# Mutating a minibinder against a DUF357 domain-containing protein

The target is a DUF357 domain-containing protein from Thermoplasmata archaeon M8B2D.

Target sequence: MTKSQYDLIVAAVYDGKKLLESIKKQKTSLPAEYIRGMNFGIDLGTRALDMYADFLKGIGHSIIDDPERQN

Starting binder: SRLAEYVAEFILEFFDEINDIVTNGPVSRRTLTLLIVKGFLMLGIGVPVEEVEEEEEVDEEEEDELKDEVIEILRERLNR

Folding the sequences together gives this model.
């Protein structure tokens, strides 16, 4: 992928983290017993997105077109 | 753990899907953001209720270990 494509994905991940945190905050009125599984799912999804961001950062130098341009 | 493997496998599959989407045509930042949020919400919702209750009992120490385990699985999958 190109650097522009990689940067787009990273930017979308950042925006997605903010959106997920906003969704999590909007659910403040629900009873804990009804939303226990939902809170766990949203928390897991948020944590997994962080892991995905770290994963992208770890492999970004391997997948950006800089090696391809240096053919 | 089973949860760590579930999360790691999703991340690998999702990375491939997003890479394919981005390389196959123009996609807006907003569209990509919504796909990412939807994907990771669906991941979290897909965990069985039984595993949810187990994680809540043991949770804070296992949460740190979950991240470490997922990252280790990802590194193993990419190296092989």
């Amino acid at each position: 992928m190109t650097k522009s494509q990689y940067d787009l994905i990273v930017a979308a991940v950042y925006d997605g983290k903010k959106l997920l945190e906003s969704i999590k905050k909007q659910k403040t009125s629900l009873p804990a017993e009804y939303i226990r599984g939902m809170n766990f799912g949203i928390d897991l999804g948020t944590r997994a997105l962080d892991m995905y961001a770290d994963f992208l950062k770890g492999i970004g130098h391997s997948i950006i077109d800089d090696p391809e341009r240096q053919n | 753990s089973r949860l760590a493997e579930y999360v790691a496998e999703f991340i690998l599959e999702f990375f491939d899907e997003i890479n394919d989407i981005v390389t196959n045509g123009p996609v807006s930042r907003r569209t990509l953001t919504l796909l990412i949020v939807k994907g990771f919400l669906m991941l979290g919702i897909g965990v069985p209720v039984e595993e949810v209750e187990e994680e809540e009992e043991v949770d804070e120490e296992e949460e740190d270990e979950l991240k470490d385990e997922v990252i280790e699985i990802l590194r193993e999958r990419l190296n092989r």

All structures and outcomes here are computed predictions that no measurement has verified.

## Step 1: Ile45Gln + Ile71Leu

Under Ile45Gln + Ile71Leu, predicted affinity for the target holds steady. Binder position 45, on helix 2, only grazes target Gly41 with either side chain, so there is probably little to lose. On helix 3, the new Leu71 reaches target Phe55 without evident benefit. The starting design remains the reference, the best design so far and the one on which the next step builds.

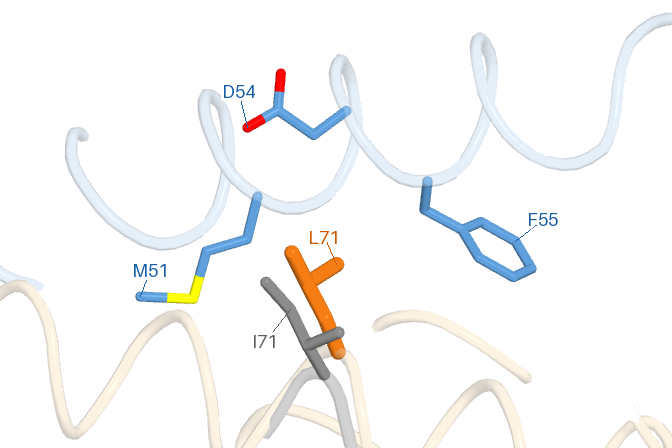
Ile71Leu with target Met51, Asp54 and Phe55, showing the old side chain in gray, the new one in orange and target residues in blue. These views use one predicted model apiece and draw its polar contacts as dashes; the text follows the consensus of the predictions, so the two can differ.

## Step 2: Leu12Ala + Glu63Leu + Leu74Phe

In terms of predicted binding, Leu12Ala + Glu63Leu + Leu74Phe makes the binder inferior to the reference. Trimming Leu12 on helix 1 removes its packing against target Phe55. On helix 3, Leu63 hardly reaches target Arg47, where the glutamate rested, while Phe74 keeps the leucine's contact with target Phe55. Either loss could be responsible, and the mutations are dropped.

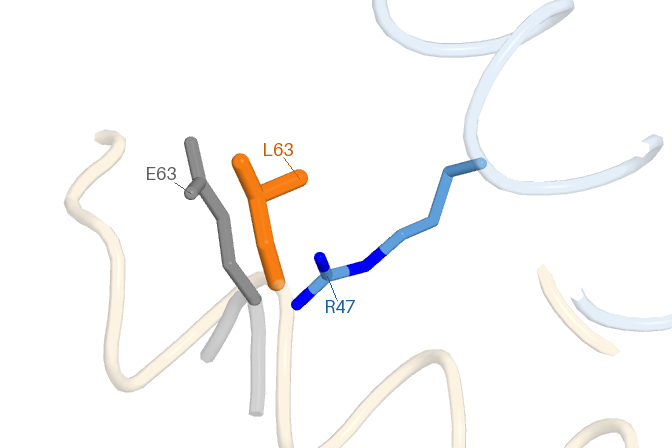
Glu63Leu with target Arg47.

## Step 3: Glu63Trp + Leu66Gln + Val70His

Applied to this binder, Glu63Trp + Leu66Gln + Val70His is predicted to be neutral for binding. The large Trp63 ring spreads beyond target Arg47 onto Leu44 and Met51. Further along helix 3, the more polar Gln66 and His70 give up most of the packing on target Met51. Gain and loss may cancel, and the reference stands.

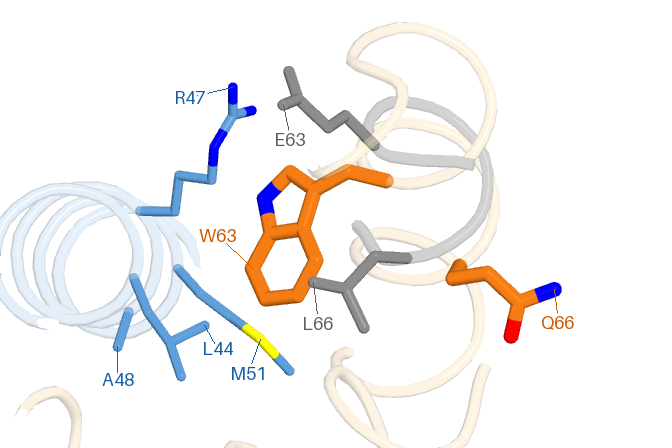
Glu63Trp and Leu66Gln with target Leu44, Arg47, Ala48 and Met51.

## Step 4: Thr33Leu + Val37Leu + Val52Met

For Thr33Leu + Val37Leu + Val52Met, the model expects binding to fall sharply. All three lie on helix 2. Leu33 still meets target Asp15 and Leu37 still covers target Gly16, Leu19 and Leu20, but Met52 loses target Phe40. The binder also shifts, moving its Ile11 from target Met51, Tyr52 and Phe55 to Leu44. The leucines may be too bulky for this close approach, though the contacts alone do not explain so large a drop. Nothing is kept.

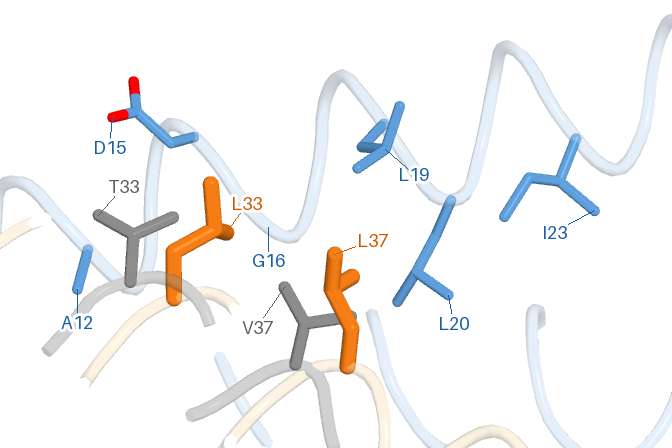
Val37Leu and Thr33Leu with target Ala12, Asp15, Gly16, Leu19, Leu20 and Ile23.

## Step 5: Phe14Gln + Val27Trp + Arg29Leu

Compared with the reference, Phe14Gln + Val27Trp + Arg29Leu produces looser predicted binding. On helix 1, Gln14 loses the aromatic contact with target Tyr52, and in the loop Trp27 only brushes target Leu8, as valine did. Leu29 on helix 2 sits against target Leu8, Ala11 and Ala12 but cannot replace the arginine's salt bridge to Asp15. The pose shifts too. The missing ring and charge are both plausible causes, and the reference is unchanged.

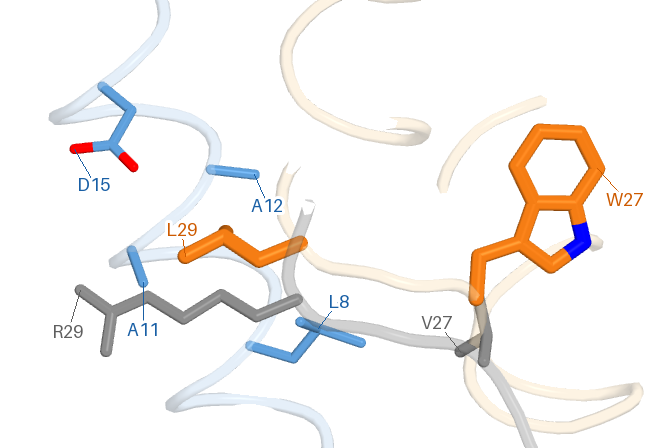
Arg29Leu and Val27Trp with target Leu8, Ala11, Ala12 and Asp15.

## Step 6: Phe15Tyr + Ile18Phe + Gly44Thr

Under Phe15Tyr + Ile18Phe + Gly44Thr, predicted affinity goes down steeply. The variant cannot be placed reliably, so the only clues come from the reference. There, binder Phe15 lies in a hydrophobic patch around target Tyr52, Phe55 and Leu56, binder Ile18 meets target Ile9, and binder Gly44 skims target Gly41, Leu44 and Gly45. Each mutation adds bulk, so crowding is possible. The set is discarded.

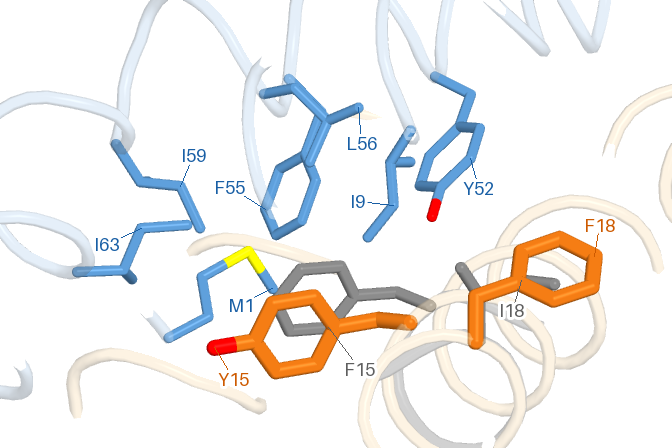
Phe15Tyr and Ile18Phe with target Met1, Ile9, Tyr52, Phe55, Leu56, Ile59 and Ile63.

## Step 7: Leu41Met + Ile45Glu + Glu55Pro

In terms of modelled binding, Leu41Met + Ile45Glu + Glu55Pro leaves the binder on par with the reference. Met41 on helix 2 keeps target Leu20 and trades target Ile42 for Ile23, one hydrophobic partner for another. Glu45 makes no lasting contact, and Pro55 in the loop lets go of target Phe40. Those contacts seem to matter little in this pose. The reference stays.

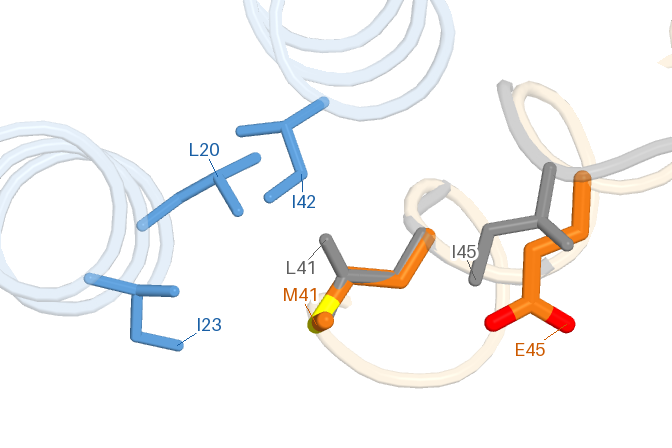
Leu41Met and Ile45Glu with target Leu20, Ile23 and Ile42.

## Step 8: Phe40Leu + Lys67Phe

Phe40Leu + Lys67Phe is predicted to be neutral for binding. Binder Leu40 on helix 2 retains target Gly45 and Leu49, leaving Ala48 and Tyr52 for Leu20. On helix 3, Phe67 gives up target Met51 and the salt bridge to Asp54, and as the binder shifts it settles against target Phe40, Asp43, Leu44 and Arg47. The new packing may offset the losses. Neither mutation is carried forward.

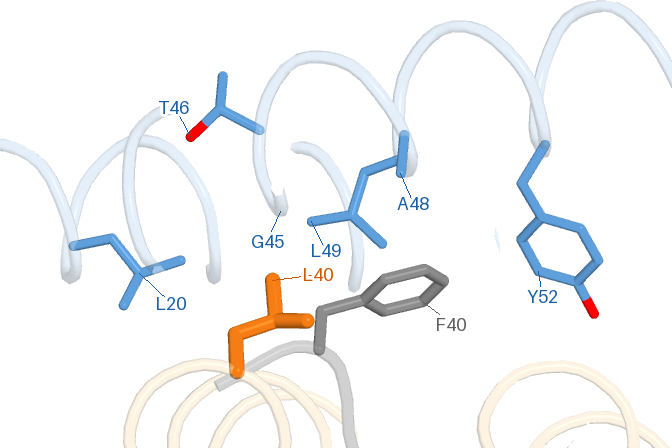
Binder Phe40Leu with target Leu20, Gly45, Thr46, Ala48, Leu49 and Tyr52.

## Step 9: Arg29Leu + Thr33Arg + Leu66Glu

For Arg29Leu + Thr33Arg + Leu66Glu, the model expects binding to fall a long way. No trustworthy pose emerges, so any explanation is tentative. Leu29 removes the salt bridge to target Asp15, Arg33 puts a long side chain where a small one met that same aspartate, and Glu66 brings charge to a site that packed against target Met51. The reference is retained.

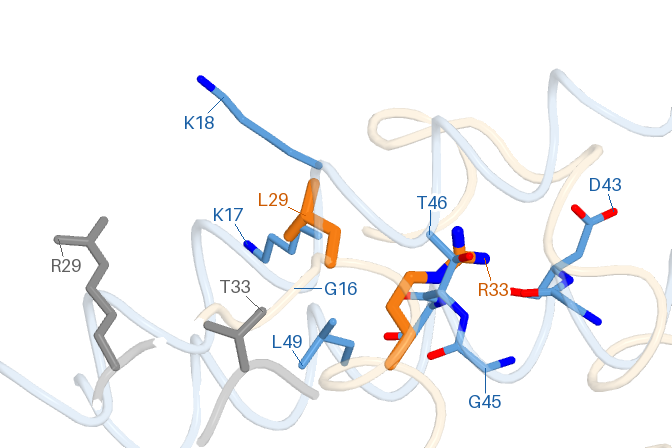
Arg29Leu and Thr33Arg laid onto the reference pose, with target residues including Gly16, Lys17, Lys18, Asp43 and Arg47.

## Step 10: Phe40Glu + Val52Ile + Glu55Ile

Set against the reference, Phe40Glu + Val52Ile + Glu55Ile gives looser computed binding. Binder Glu40 hydrogen-bonds to the backbone of target Thr46, but it lies among target Leu20, Gly45 and Leu49, where burying a carboxylate is probably costly. Leucine had those same neighbours in step 8 without a net penalty. Ile52 and Ile55 also lose target Phe40 and the pose moves, so the glutamate may not be the only cause. None is kept.

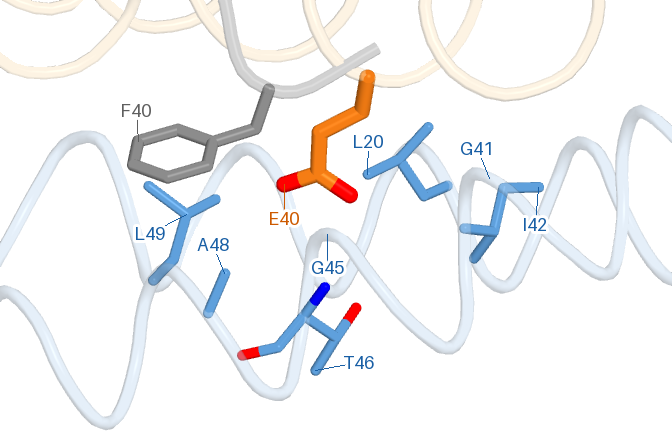
Binder Phe40Glu with target Leu20, Gly41, Ile42, Gly45, Thr46, Ala48 and Leu49.

## Step 11: Arg29His + Leu74Phe

Under Arg29His + Leu74Phe, predicted affinity goes up. His29 replaces the salt bridge to target Asp15 with a hydrogen bond and lays its ring against target Leu8, Ala11 and Ala12. Phe74 covers target Ala48 and Met51, whereas the leucine met Phe55. The binder repositions, bringing its Phe15 onto target Leu49 and its Phe40 onto target Leu20.

Binder Ile11 leaves target Met51, Tyr52 and Phe55, but it did so in poorer variants too, so that movement alone is unlikely to explain the gain. Phe74 also appeared in step 2 with different companions, and neither mutation is isolated. This variant becomes the reference.

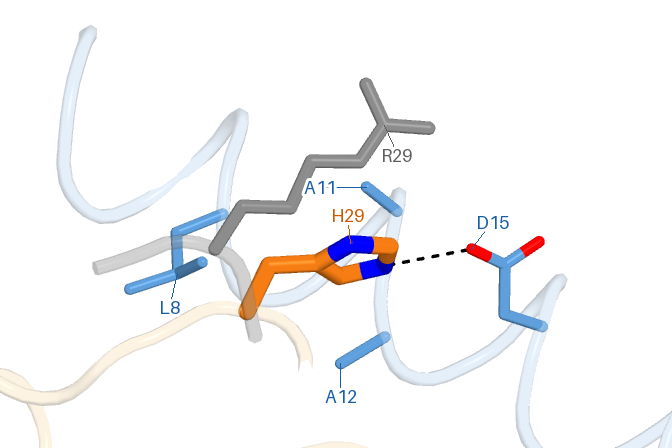
Arg29His with target Leu8, Ala11, Ala12 and Asp15.

## Step 12: Thr23Val + Ile45Gln + Lys67Ala

In terms of predicted binding, Thr23Val + Ile45Gln + Lys67Ala makes the binder far inferior to the new reference. Position 23 on helix 1 just brushes target Gln5 either way. Binder Ile45, however, now rests on target Tyr34 and Met38, and glutamine loses most of that packing, so a mutation tolerated in step 1 may be costly in this pose. Ala67 forfeits target Phe40, Leu44 and the salt bridge to Asp43, meeting Met51 as the binder shifts. The set is dropped.

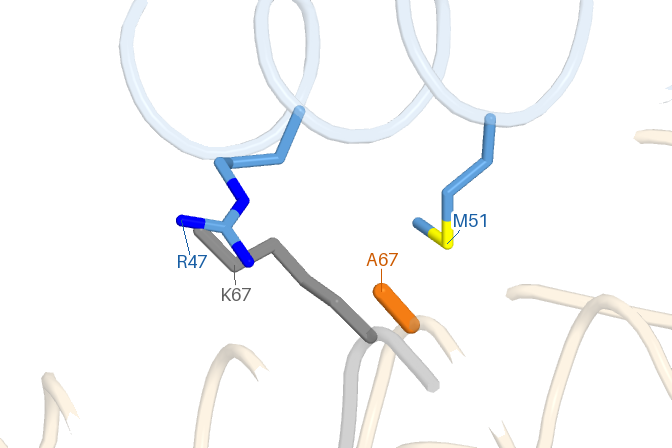
Lys67Ala with target Arg47 and Met51, the reference binder laid onto the variant's pose.

## Step 13: Phe15Leu + Ile45Asp + Leu78Val

Applied to this binder, Phe15Leu + Ile45Asp + Leu78Val is predicted to be severely detrimental to binding. The variant's placement is uncertain. In the reference, Phe15 covers target Leu49 and Tyr52, Ile45 covers target Tyr34 and Met38, and Leu78 on helix 3 covers target Met51, Tyr52 and Phe55. Smaller or charged replacements plausibly weaken hydrophobic packing on all three helices at once. The reference stands.

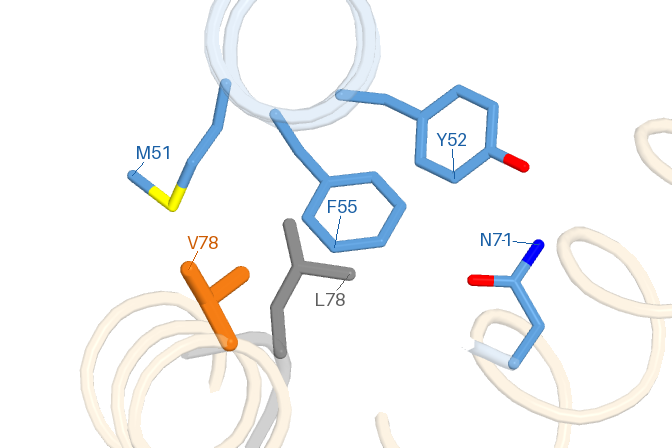
Leu78Val laid onto the reference pose, with target Met51, Tyr52, Phe55 and Asn71.

## Step 14: Val22Ala + Pro48Leu + Glu63Leu

For Val22Ala + Pro48Leu + Glu63Leu, the model expects binding to rise. Ala22 on helix 1 keeps target Ile9 but releases Gln5 and Leu8, while neighbouring binder Thr23 gains a backbone hydrogen bond to target Gln5. Leu48 extends the proline's contact with target Phe40 to Arg36 and Gly37, and removing a proline may also steady helix 2. Leu63 offers target Phe40 a nonpolar partner in place of glutamate. Their shares cannot be separated, and all three enter the reference.

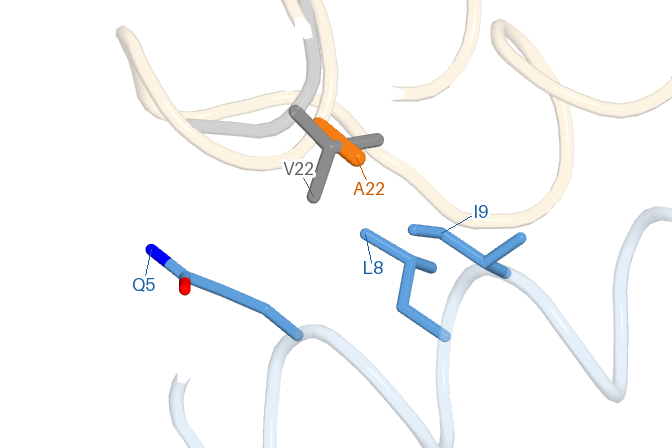
Val22Ala with target Gln5, Leu8 and Ile9.

## Step 15: Gly44Ser + Leu78Val

Compared with the reference, Gly44Ser + Leu78Val produces much looser predicted binding. Ser44 hydrogen-bonds to the backbone of target Gly37 and Gly41, which the glycine merely skimmed. Yet nearby on helix 2, Leu41 loses target Met38 and Ile42 and Ile45 loses target Tyr34, as though even a small side chain props the helices apart. The shorter Val78 keeps target Phe55 but loses Tyr52. Either mutation could be responsible, and neither is kept.

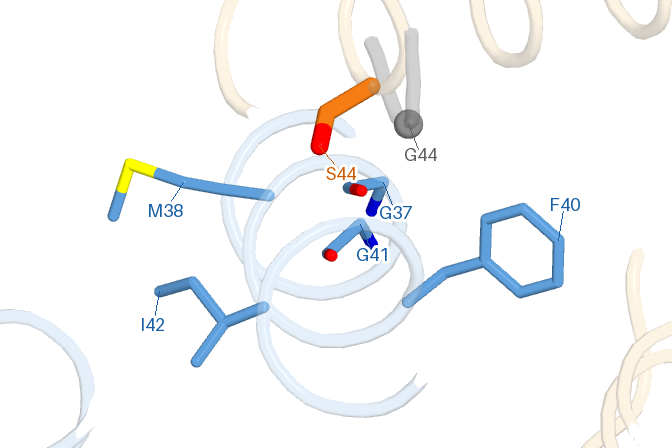
Gly44Ser with target Gly37, Met38, Phe40, Gly41 and Ile42.

## Step 16: Ser28Lys + His29Asn + Glu60Asp

Under Ser28Lys + His29Asn + Glu60Asp, predicted affinity is about unchanged. Loop position 28 still only grazes target Leu8. Asn29 loses the histidine's packing but preserves the hydrogen bond to target Asp15, which may be the more important contact. On helix 3, the shorter Asp60 drops the salt bridge to target Arg36 at no evident net cost. The reference is retained.

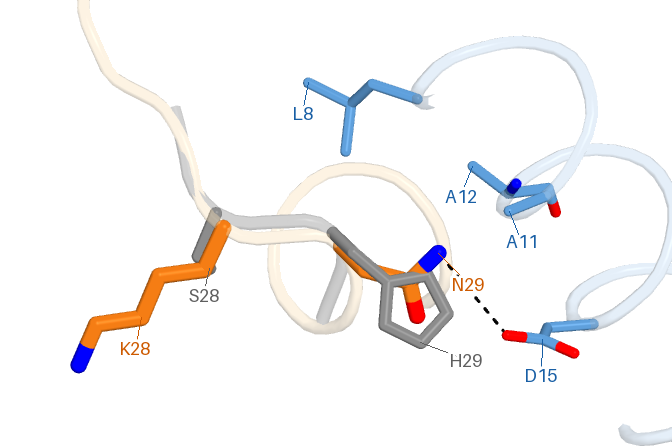
His29Asn and Ser28Lys with target Leu8, Ala11, Ala12 and Asp15.

## The final design and what the target wants

The best design is the step 14 variant, which carries Val22Ala + Arg29His + Pro48Leu + Glu63Leu + Leu74Phe and is predicted to bind far better than the start.

Final binder: SRLAEYVAEFILEFFDEINDIATNGPVSHRTLTLLIVKGFLMLGIGVLVEEVEEEEEVDEEELDELKDEVIEIFRERLNR

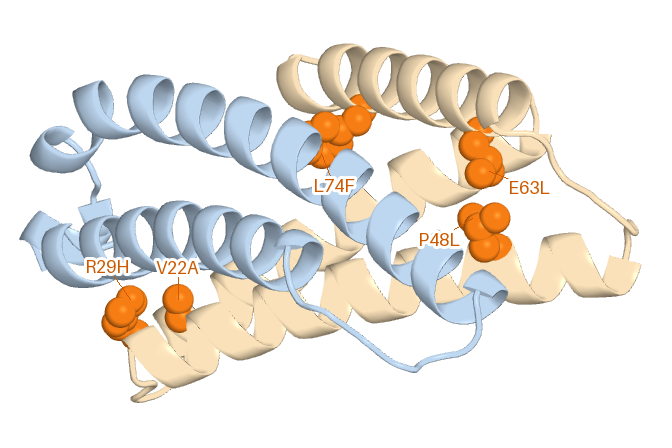
The final complex, with the target in pale blue, the binder in pale orange and side chains that differ from the start as orange spheres.

The predictions favor a broad hydrophobic face centred on binder helix 2, although every lesson here is inferred from mutations made in groups. Binder Leu32, Ile36, Val37, Phe40, Leu41 and Ile45 cover the target's helical surface from Leu8 to Leu20 and from Tyr34 to Leu49. Leucine at binder position 40 and methionine at 41 appear tolerable.

Around this core, they favor aromatic rings at binder positions 15 and 74 and a leucine at 78, facing the target patch of Ala48, Leu49, Met51, Tyr52 and Phe55. Target Phe40 appears well served by leucines at binder positions 48 and 63, and alanine suffices at 22. The favored polar contacts are a hydrogen-bond donor at binder position 29, histidine or asparagine, for target Asp15, and probably Lys67 for target Asp43.

The predictions argue against charge at binder position 40, leucine at 29, extra bulk at 33 and 37, shortening Leu78, and a polar residue at 45 once it lies against target Tyr34 and Met38. They also favor leaving binder Gly44 alone, since it faces the target's own glycines and there seems to be little room for a side chain.